The target is a cupin domain protein from Pseudomonadota.

Target sequence: MLSFSKAHQAVTAAVAVIAFAAAGAHAETAPDPAAGITRTMLQRYAIPGSDQEMRMDLIVFPPGAASPLHHHPVAGLNYFLEGTAESAYGDEAPRLYHAGESLQDRVAIPHTLFRNADQRAVLRFLIFYTVKVGQPYLVVP

Starting minibinder sequence: SSELLEELKEILEKGKELTPEEFPELFKKFAEEMAEHADDPEFFSGEGAKLFEKFIQIFMRFQEEHQ

In silico complex, binder last:
């Protein structure tokens, strides 16, 4: 049995690929919706007396890019710098976010949609979050 | 900027209690300053690090006060 179910963290990148999202061996030609997304840690601060640290990352989504289905272990604070984000949690209707707006990520509910809503412009935003040292900000099931 | 750094220092020194309405405005100023220098690593090893340190102290105080 092919072990395709595991490859599928990359799979939101291959979500448009029906065949072997579970899949690994054959479907590498499909466009990856997350292709070109970058994350740059601009600052990190160890919190004294704690196993936690605070991070600030700059994230850039190329036109039309989308993150995979994910959830957040902690509630980070997003600040949008440029472009237009579309975001939804669970079964809720999507909302648009523009430069100058903020979005606090929600814990314990799937982040079912997060994408650059524009097919021509980049989306840039900062995220501020506190996590246990070594812990990821987001988890792809 | 040196103006923002002095503002953050003054907030800490005077023990100013930020309201839930005031904190987002400070966050916005801070975020915009960081974004302006996002492609400048020298900023983040210098003035940016100082700004981040001061902002974190204010943020932690705010969280404690509004828990």
């Amino acid at each position: 049995m092919l072990s395709f179910s595991k490859a599928h963290q990359a799979v939101t990148a291959a979500v448009a690929v029906i065949a072997f999202a579970a899949a690994g061996a054959h479907a590498e030609t499909a466009p990856d919706p997350a292709a070109g997304i970058t994350r740059t840690m601009l600052q990190r601060y160890a919190i004294p007396g704690s196993d936690q640290e605070m991070r600030m990352d700059l994230i850039v989504f190329p036109p039309g890019a989308a993150s995979p289905l994910h959830h957040h272990p902690v509630a980070g604070l997003n600040y949008f710098l440029e472009g237009t984000a579309e975001s939804a949690y669970g079964d809720e209707a999507p909302r648009l976010y523009h430069a100058g707006e903020s979005l606090q990520d929600r814990v314990a509910i799937p982040h079912t949609l997060f994408r650059n809503a524009d097919q021509r412009a980049v989306l840039r935003f900062l995220i501020f979050y506190t996590v246990k040292v070594g812990q990821p900000y987001l988890v792809v099931p | 900027s040196s103006e923002l750094l002095e503002e953050l220092k003054e907030i800490l020194e005077k023990g100013k209690e930020l309201t839930p309405e005031e904190f987002p405005e400070l966050f916005k100023k801070f975020a915009e300053e960081m974004a302006e220098h996002a492609d400048d690593p020298e900023f983040f090893s210098g003035e940016g690090a100082k700004l981040f340190e001061k902002f974190i102290q204010i943020f932690m105080r705010f969280q404690e006060e509004h828990q």

All structures and binding outcomes described here were computed, and none was measured.

## Round 1: F52L

Binder F52, in helix 3, lay against target Q43, R44, Y45, M54, R55, M56 and F128. F52L was predicted to weaken binding relative to the parent (the best design so far, here the starting sequence). The variant could not be placed reliably on the target, perhaps because leucine filled this broad site less well than the ring.

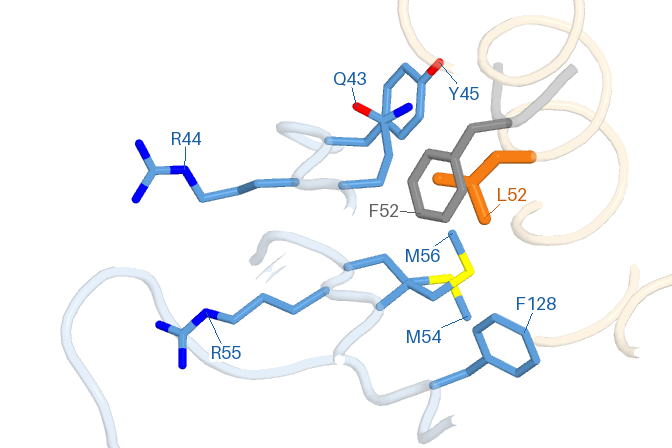
F52L near target Q43, Y45, M54, M56 and F128, with the old side chain in gray, the new one in orange and target residues in blue. The close-ups each come from a single predicted structure, whose polar contacts are dashed; the discussion ignores those that don't recur across predictions.

## Round 2: A38V

Binder loop residue A38 only grazed target L42, L58 and R124. A38V scored above the parent and was carried forward. Valine reached target L58, and the added hydrophobic contact probably outweighed the loss of a hydrogen bond between binder E32 and target Y79.

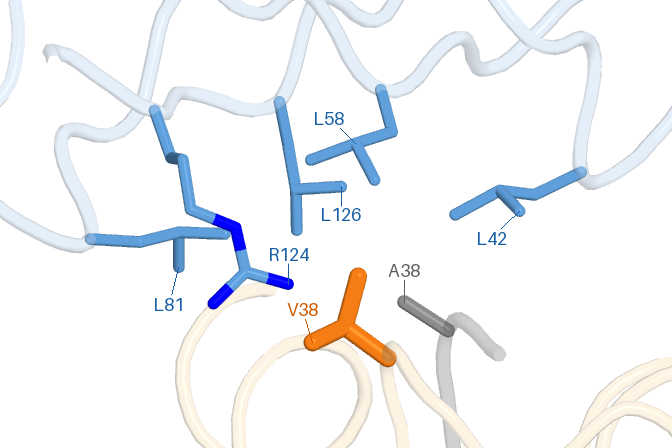
A38V with target L42, L58, L81, R124 and L126.

## Round 3: E53Y

In helix 3, binder E53 rested on target Y45. E53Y left predicted binding essentially unchanged and was not kept. Tyrosine made the same contact, while binder F52 lost target F128, so an aromatic ring here appeared to offer no net advantage.

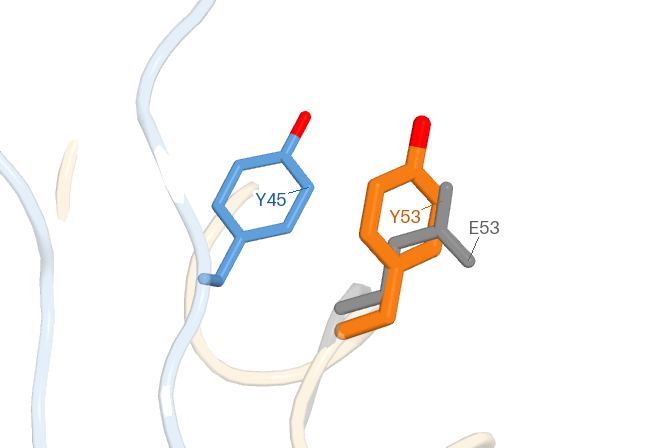
E53Y beside target Y45.

## Round 4: A35V and E53T

A35V altered a helix 2 residue at the fringe of target Y79, L81 and L126, and E53T replaced the glutamate against target Y45. The pair scored far below the parent. No dependable binding mode emerged. Both new residues are β-branched and may have strained their helices, but neither change was tested alone.

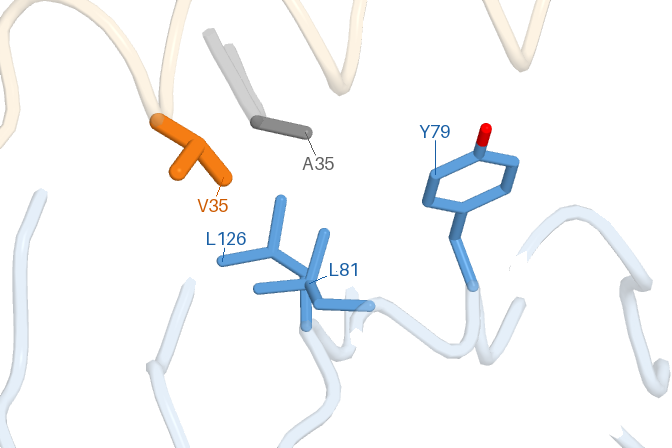
A35V with target Y79, L81 and L126.

## Round 5: A49L

Binder A49, in helix 3, made slight contact with target Q43. The predicted effect of A49L was neutral, and the parent was retained. Leucine merely brushed target Q43 and Y45, apparently burying little surface. Elsewhere, the binder regained the E32 hydrogen bond to target Y79 and brought V38 against target L42, without evident benefit.

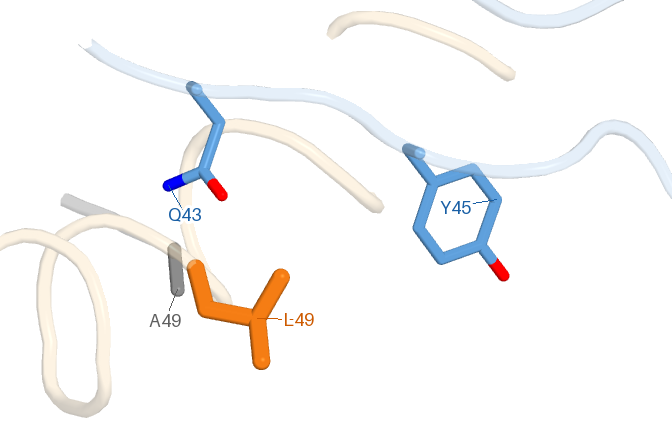
A49L near target Q43 and Y45.

## Round 6: F27L and F59Y

Binder F27, in helix 2, contacted target L77, Y79 and F128, while F59, in helix 3, contacted target M54 and L77. Together, F27L and F59Y scored about level with the parent and were not adopted. Both new side chains kept those partners, which may explain the tolerance, although opposing effects could have cancelled.

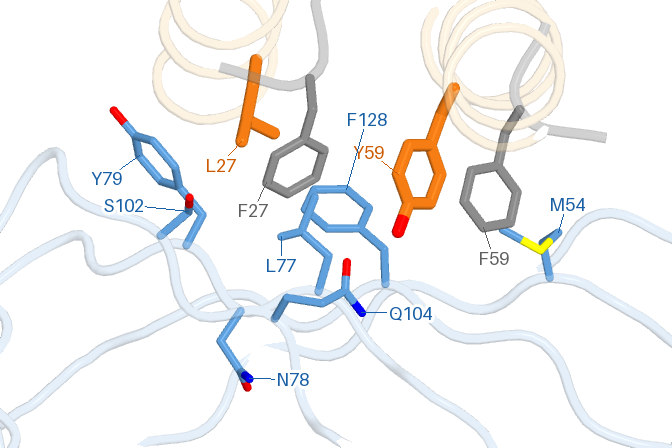
F27L and F59Y with target M54, L77, Y79 and F128.

## Round 7: E53G

E53G removed the binder side chain lying against target Y45. The change was predicted to weaken binding. Glycine hardly reached Y45, and it also tends to destabilize helices. Since tyrosine had been tolerated, this position probably needed a side chain covering Y45 more than it needed a charge.

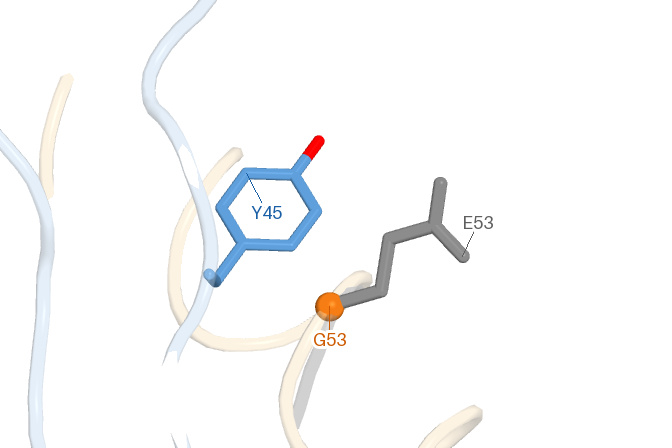
E53G beside target Y45, with the old binder overlaid on the new pose.

## Round 8: G48L

Binder G48, in helix 3, was marginally in touch with target Q43. G48L scored below the parent. Leucine found no lasting partner, and although binder V38 gained target L42, F52 lost target R55. The extra bulk may have disturbed the seating of the helix.

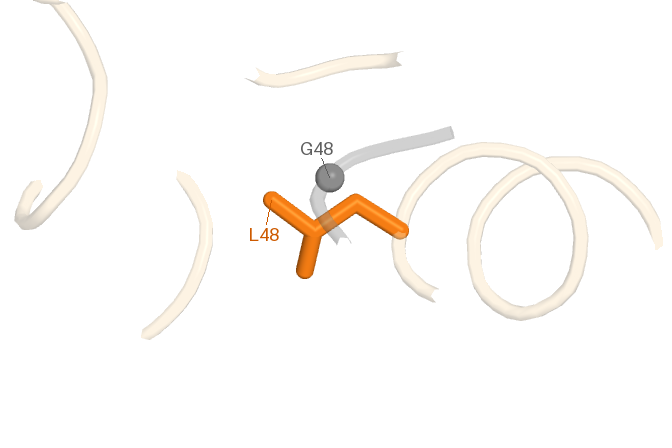
G48L, with the old binder overlaid on the new pose and no target residue near enough to draw.

## Round 9: I56A

Binder I56, in helix 3, sat against target Y45 and M54. I56A was predicted to strengthen binding greatly and became the parent. Alanine kept both contacts. Binder F55 now reached target M54, Q57 hydrogen-bonded to target Y45, and M34 gained target F128 as F52 lost it. The smaller side chain probably let the helix settle closer to the target.

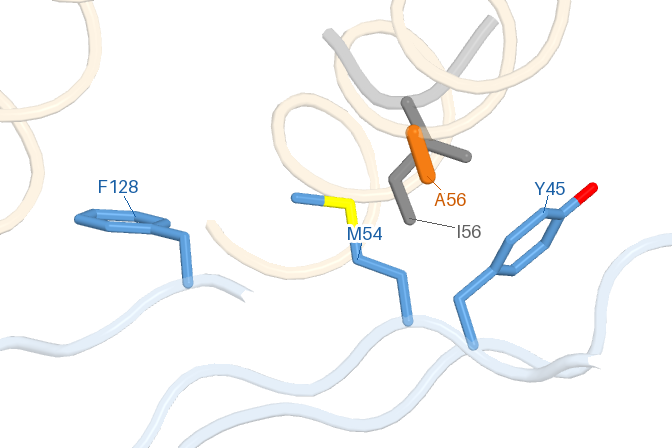
I56A with target Y45, M54 and F128.

## Round 10: F27L

F27L was now made alone, in a parent where binder F27 touched target L77 and F128. Its predicted effect was negative. Leucine kept both partners and added target Y79, but binder A31 and M34 lost target F128, and V38 lost target L81, despite some gains elsewhere. The ring may have helped position helix 2. The neutral result of round 6 had involved a different parent and a second change.

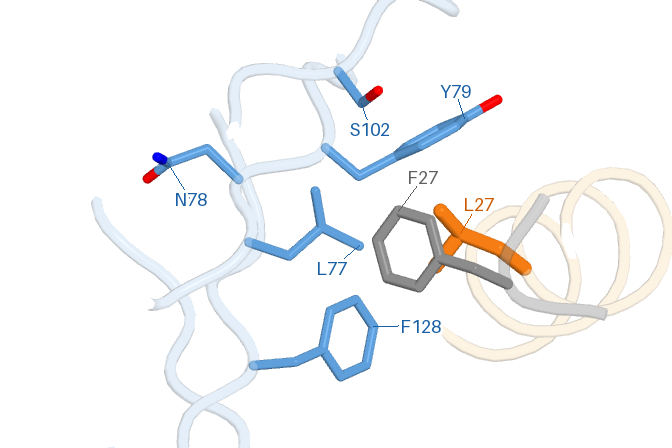
F27L among target L77, N78, Y79, S102 and F128.

## Round 11: M34R and A56R

Binder M34, in helix 2, lay on target M56 and F128, and binder A56 on target Y45 and M54. With M34R and A56R, the design scored far below the parent. R34 hydrogen-bonded to target Q43 but lost F128, while R56 retained only M54. Binder V38 also left target L58 and L81. Long, charged side chains probably suited this largely hydrophobic surface poorly, though their separate effects were unresolved.

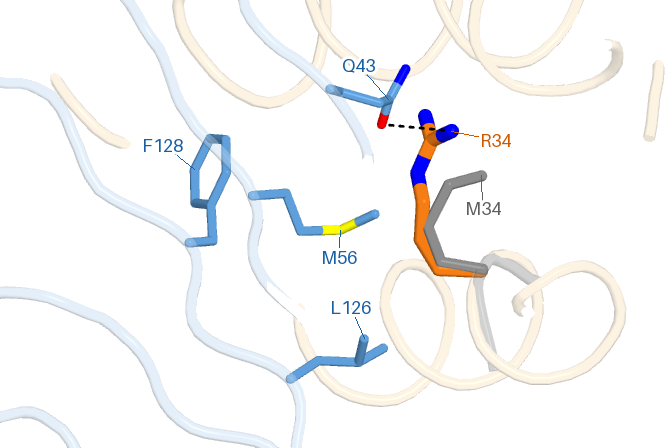
M34R with target Q43, M56, L126 and F128.

## Round 12: D39N

Binder loop residue D39 formed a salt bridge with target R124. D39N was predicted to weaken binding. Asparagine, similar in size but uncharged, held no persistent contact with the target. Other contacts shifted in both directions, but loss of the charge pair was the likeliest cause.

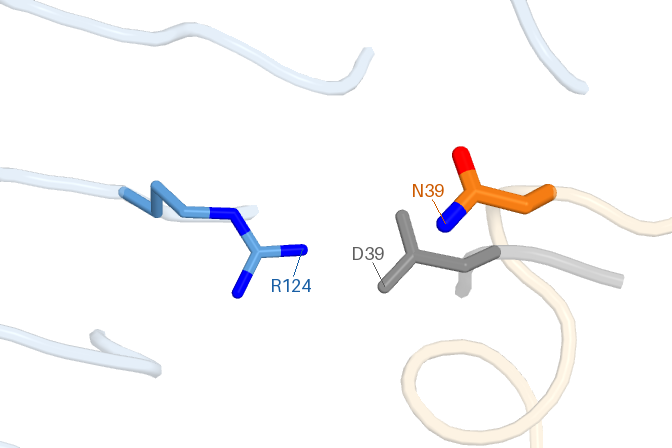
D39N near target R124.

## Round 13: F52I and A56R

Binder F52 spanned target Q43 to Y45 and M54 to M56, and binder A56 touched target Y45 and M54. The predicted effect of F52I with A56R was strongly negative. I52 contacted only target Q43, M56 and F128, and R56 traded target Y45 for I47. Binder V38 again lost target L58 and L81. This resemblance to round 11 suggested a role for the shared arginine, without isolating it.

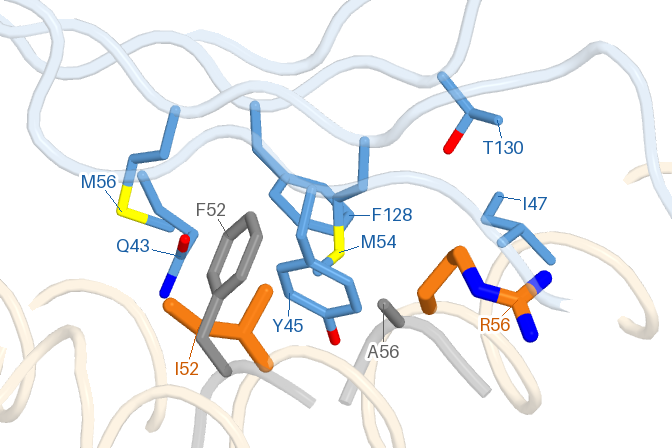
F52I and A56R with target Q43, Y45, I47, M54, M56 and F128.

## Round 14: A56L

A56L enlarged the binder residue facing target Y45 and M54 without adding charge. It scored far below the parent. Leucine kept both contacts and added target I47, yet binder V38 lost target L58 and L81, and the D39 salt bridge to target R124 broke. Bulk at position 56 probably shifted the whole binder, consistent with the isoleucine and arginine results.

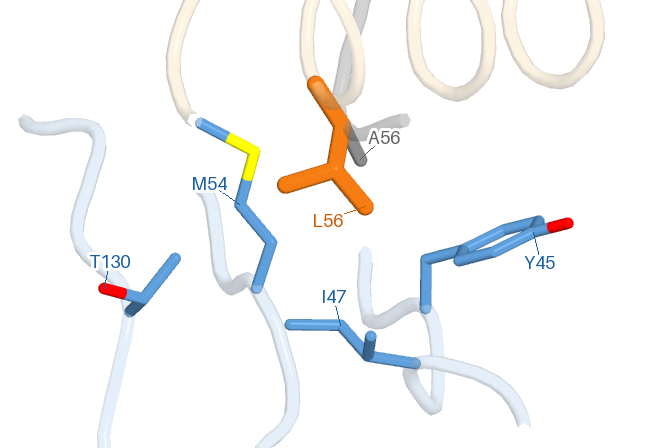
A56L with target Y45, I47, M54 and T130.

## Round 15: A35R

Binder A35 lay just within reach of target Y79, L81 and L126. A35R made no appreciable difference to predicted binding and was not kept. Arginine leaned on target L81, while binder V38 lost that contact and other gains and losses appeared to balance. The site seemed to have room for a long, flexible side chain.

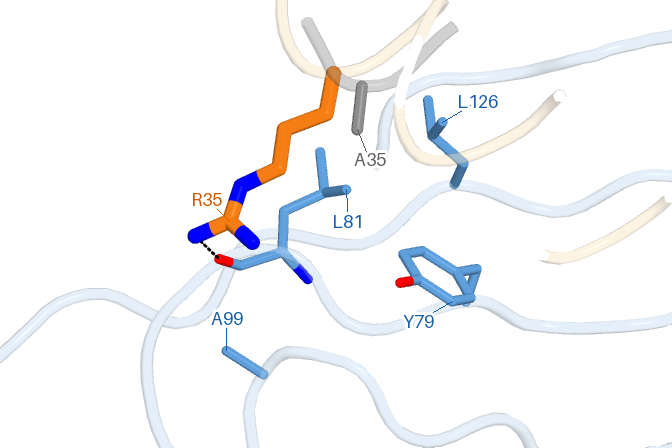
A35R with target Y79, L81, A99 and L126.

## Round 16: G15N and F44L

Binder loop residue G15 had no regular partner on the target. F44, in helix 3, contacted target L42, Q43 and M56 and made a backbone hydrogen bond to Q43. G15N with F44L scored above the parent, and both were carried forward. N15 stayed out of the interface, while L44 kept L42 and the hydrogen bond. Binder M34 moved from target F128 to Q43, V38 moved from target L58 to L42, and A35 gained target Y79. The smaller leucine may have allowed this rearrangement, but neither change could be credited alone.

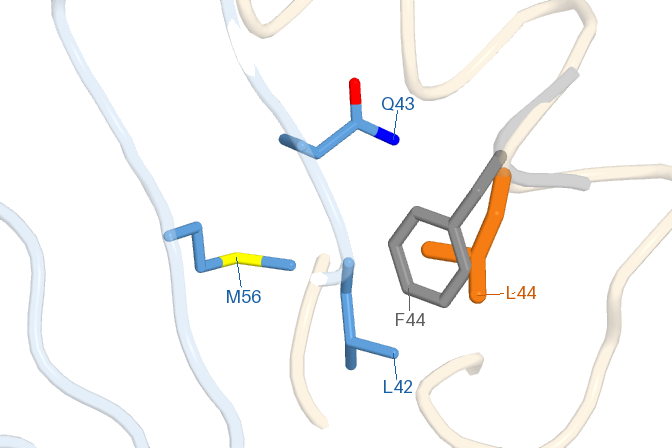
F44L with target L42, Q43 and M56.

## Round 17: F23Y

Binder F23 rested against target L77. The predicted effect of F23Y was negative. Tyrosine did not sustain the contact, possibly because its hydroxyl was poorly accommodated beside a nonpolar leucine.

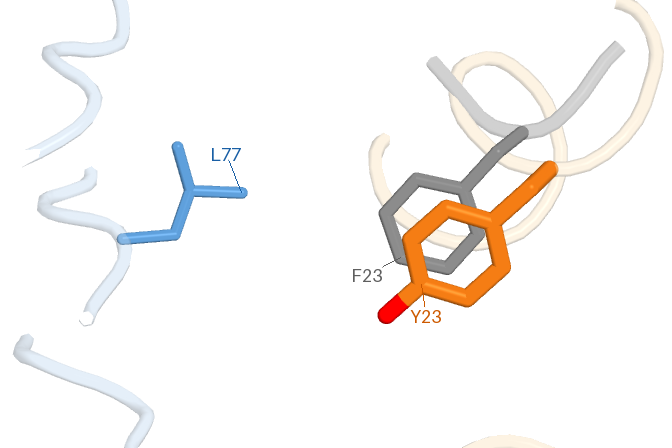
F23Y near target L77.

## Round 18: D39E

D39E lengthened the binder side chain that paired with target R124. The variant scored on a par with the parent, which was retained. Glutamate preserved the salt bridge. Together with D39N, this suggested that negative charge mattered more than length.

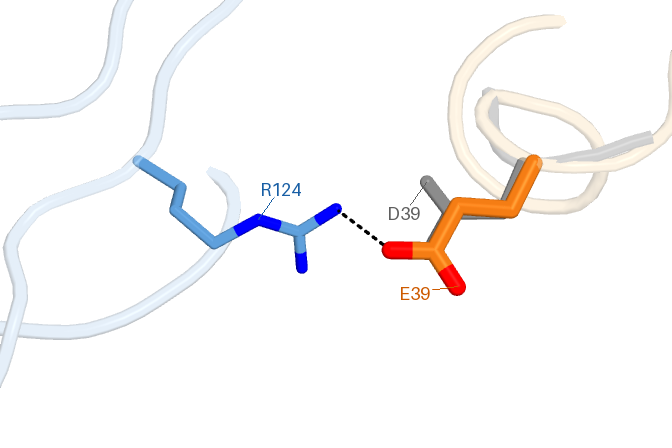
D39E near target R124, with the old binder overlaid on the new pose.

## Round 19: F52L and F59E

Binder F52 still covered target Q43 to Y45 and M54 to M56, while F59 touched target M54 and L77. F52L with F59E was predicted to strengthen binding, and both were kept. L52 gave up target R55 and M56 but gained F128. E59 left L77, stayed against M54 and hydrogen-bonded to target T130. Because F52L alone had scored below its parent in round 1, leucine's suitability probably depended on context, whether F59E or earlier changes such as I56A.

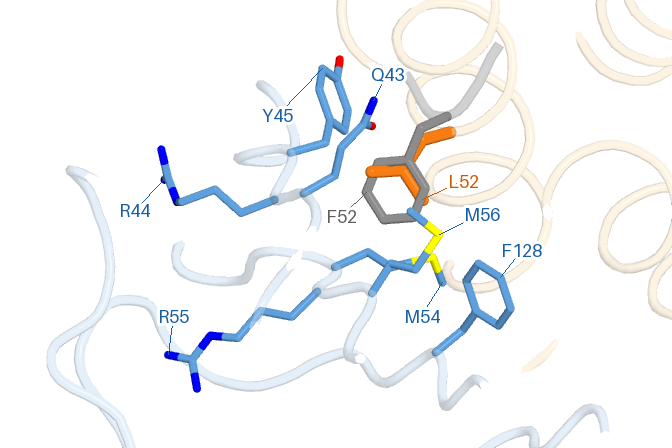
F52L with target Q43, R44, Y45, M54, R55, M56 and F128.

## Final design and target preferences

The best design came from round 19 and carried G15N, A38V, F44L, F52L, I56A and F59E. It scored far above the starting design, with a confidently predicted interface.

Final sequence: SSELLEELKEILEKNKELTPEEFPELFKKFAEEMAEHVDDPEFLSGEGAKLLEKFAQIEMRFQEEHQ

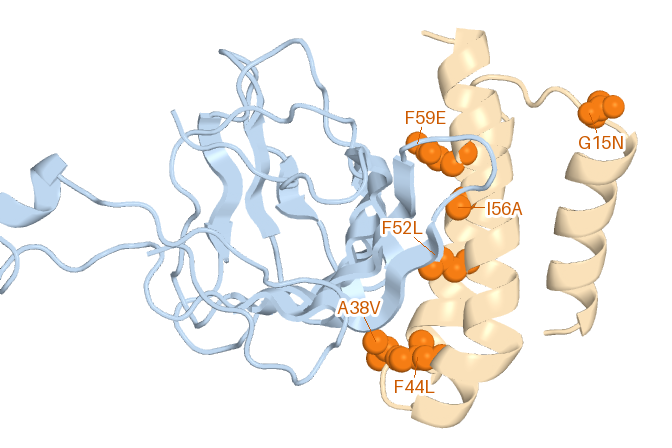
The final complex, with the target in pale blue, the binder in pale orange and side chains that differ from the start as orange spheres.

The predictions favored two binder helices laid across a largely hydrophobic face of the target's strands. In helix 2, phenylalanine was preferred at binder position 23, against target L77, and at 27, against target L77, Y79 and F128. Binder F30 and M34 also covered target F128. Valine was favored over alanine at binder 38, although its contacts shifted in later designs. Binder 39 needed an acidic side chain to pair with target R124.

In helix 3, the clearest predicted preference was for a small residue, alanine, at binder 56, facing target Y45 and M54. Binder 52 called for a sizeable hydrophobic side chain, with phenylalanine or leucine favored according to context, and 53 for one long enough to cover target Y45. Hydrogen bonds from the binder 44 backbone, Q57 and E59 to target Q43, Y45 and T130, respectively, accompanied this packing.

The predictions argued against bulk at binder 56, leucine at 48, glycine at 53, tyrosine at 23 and loss of the charge at 39. Larger side chains at 35 and 49 brought no predicted gain, so the fit of the whole binder appeared to matter more than added local contact.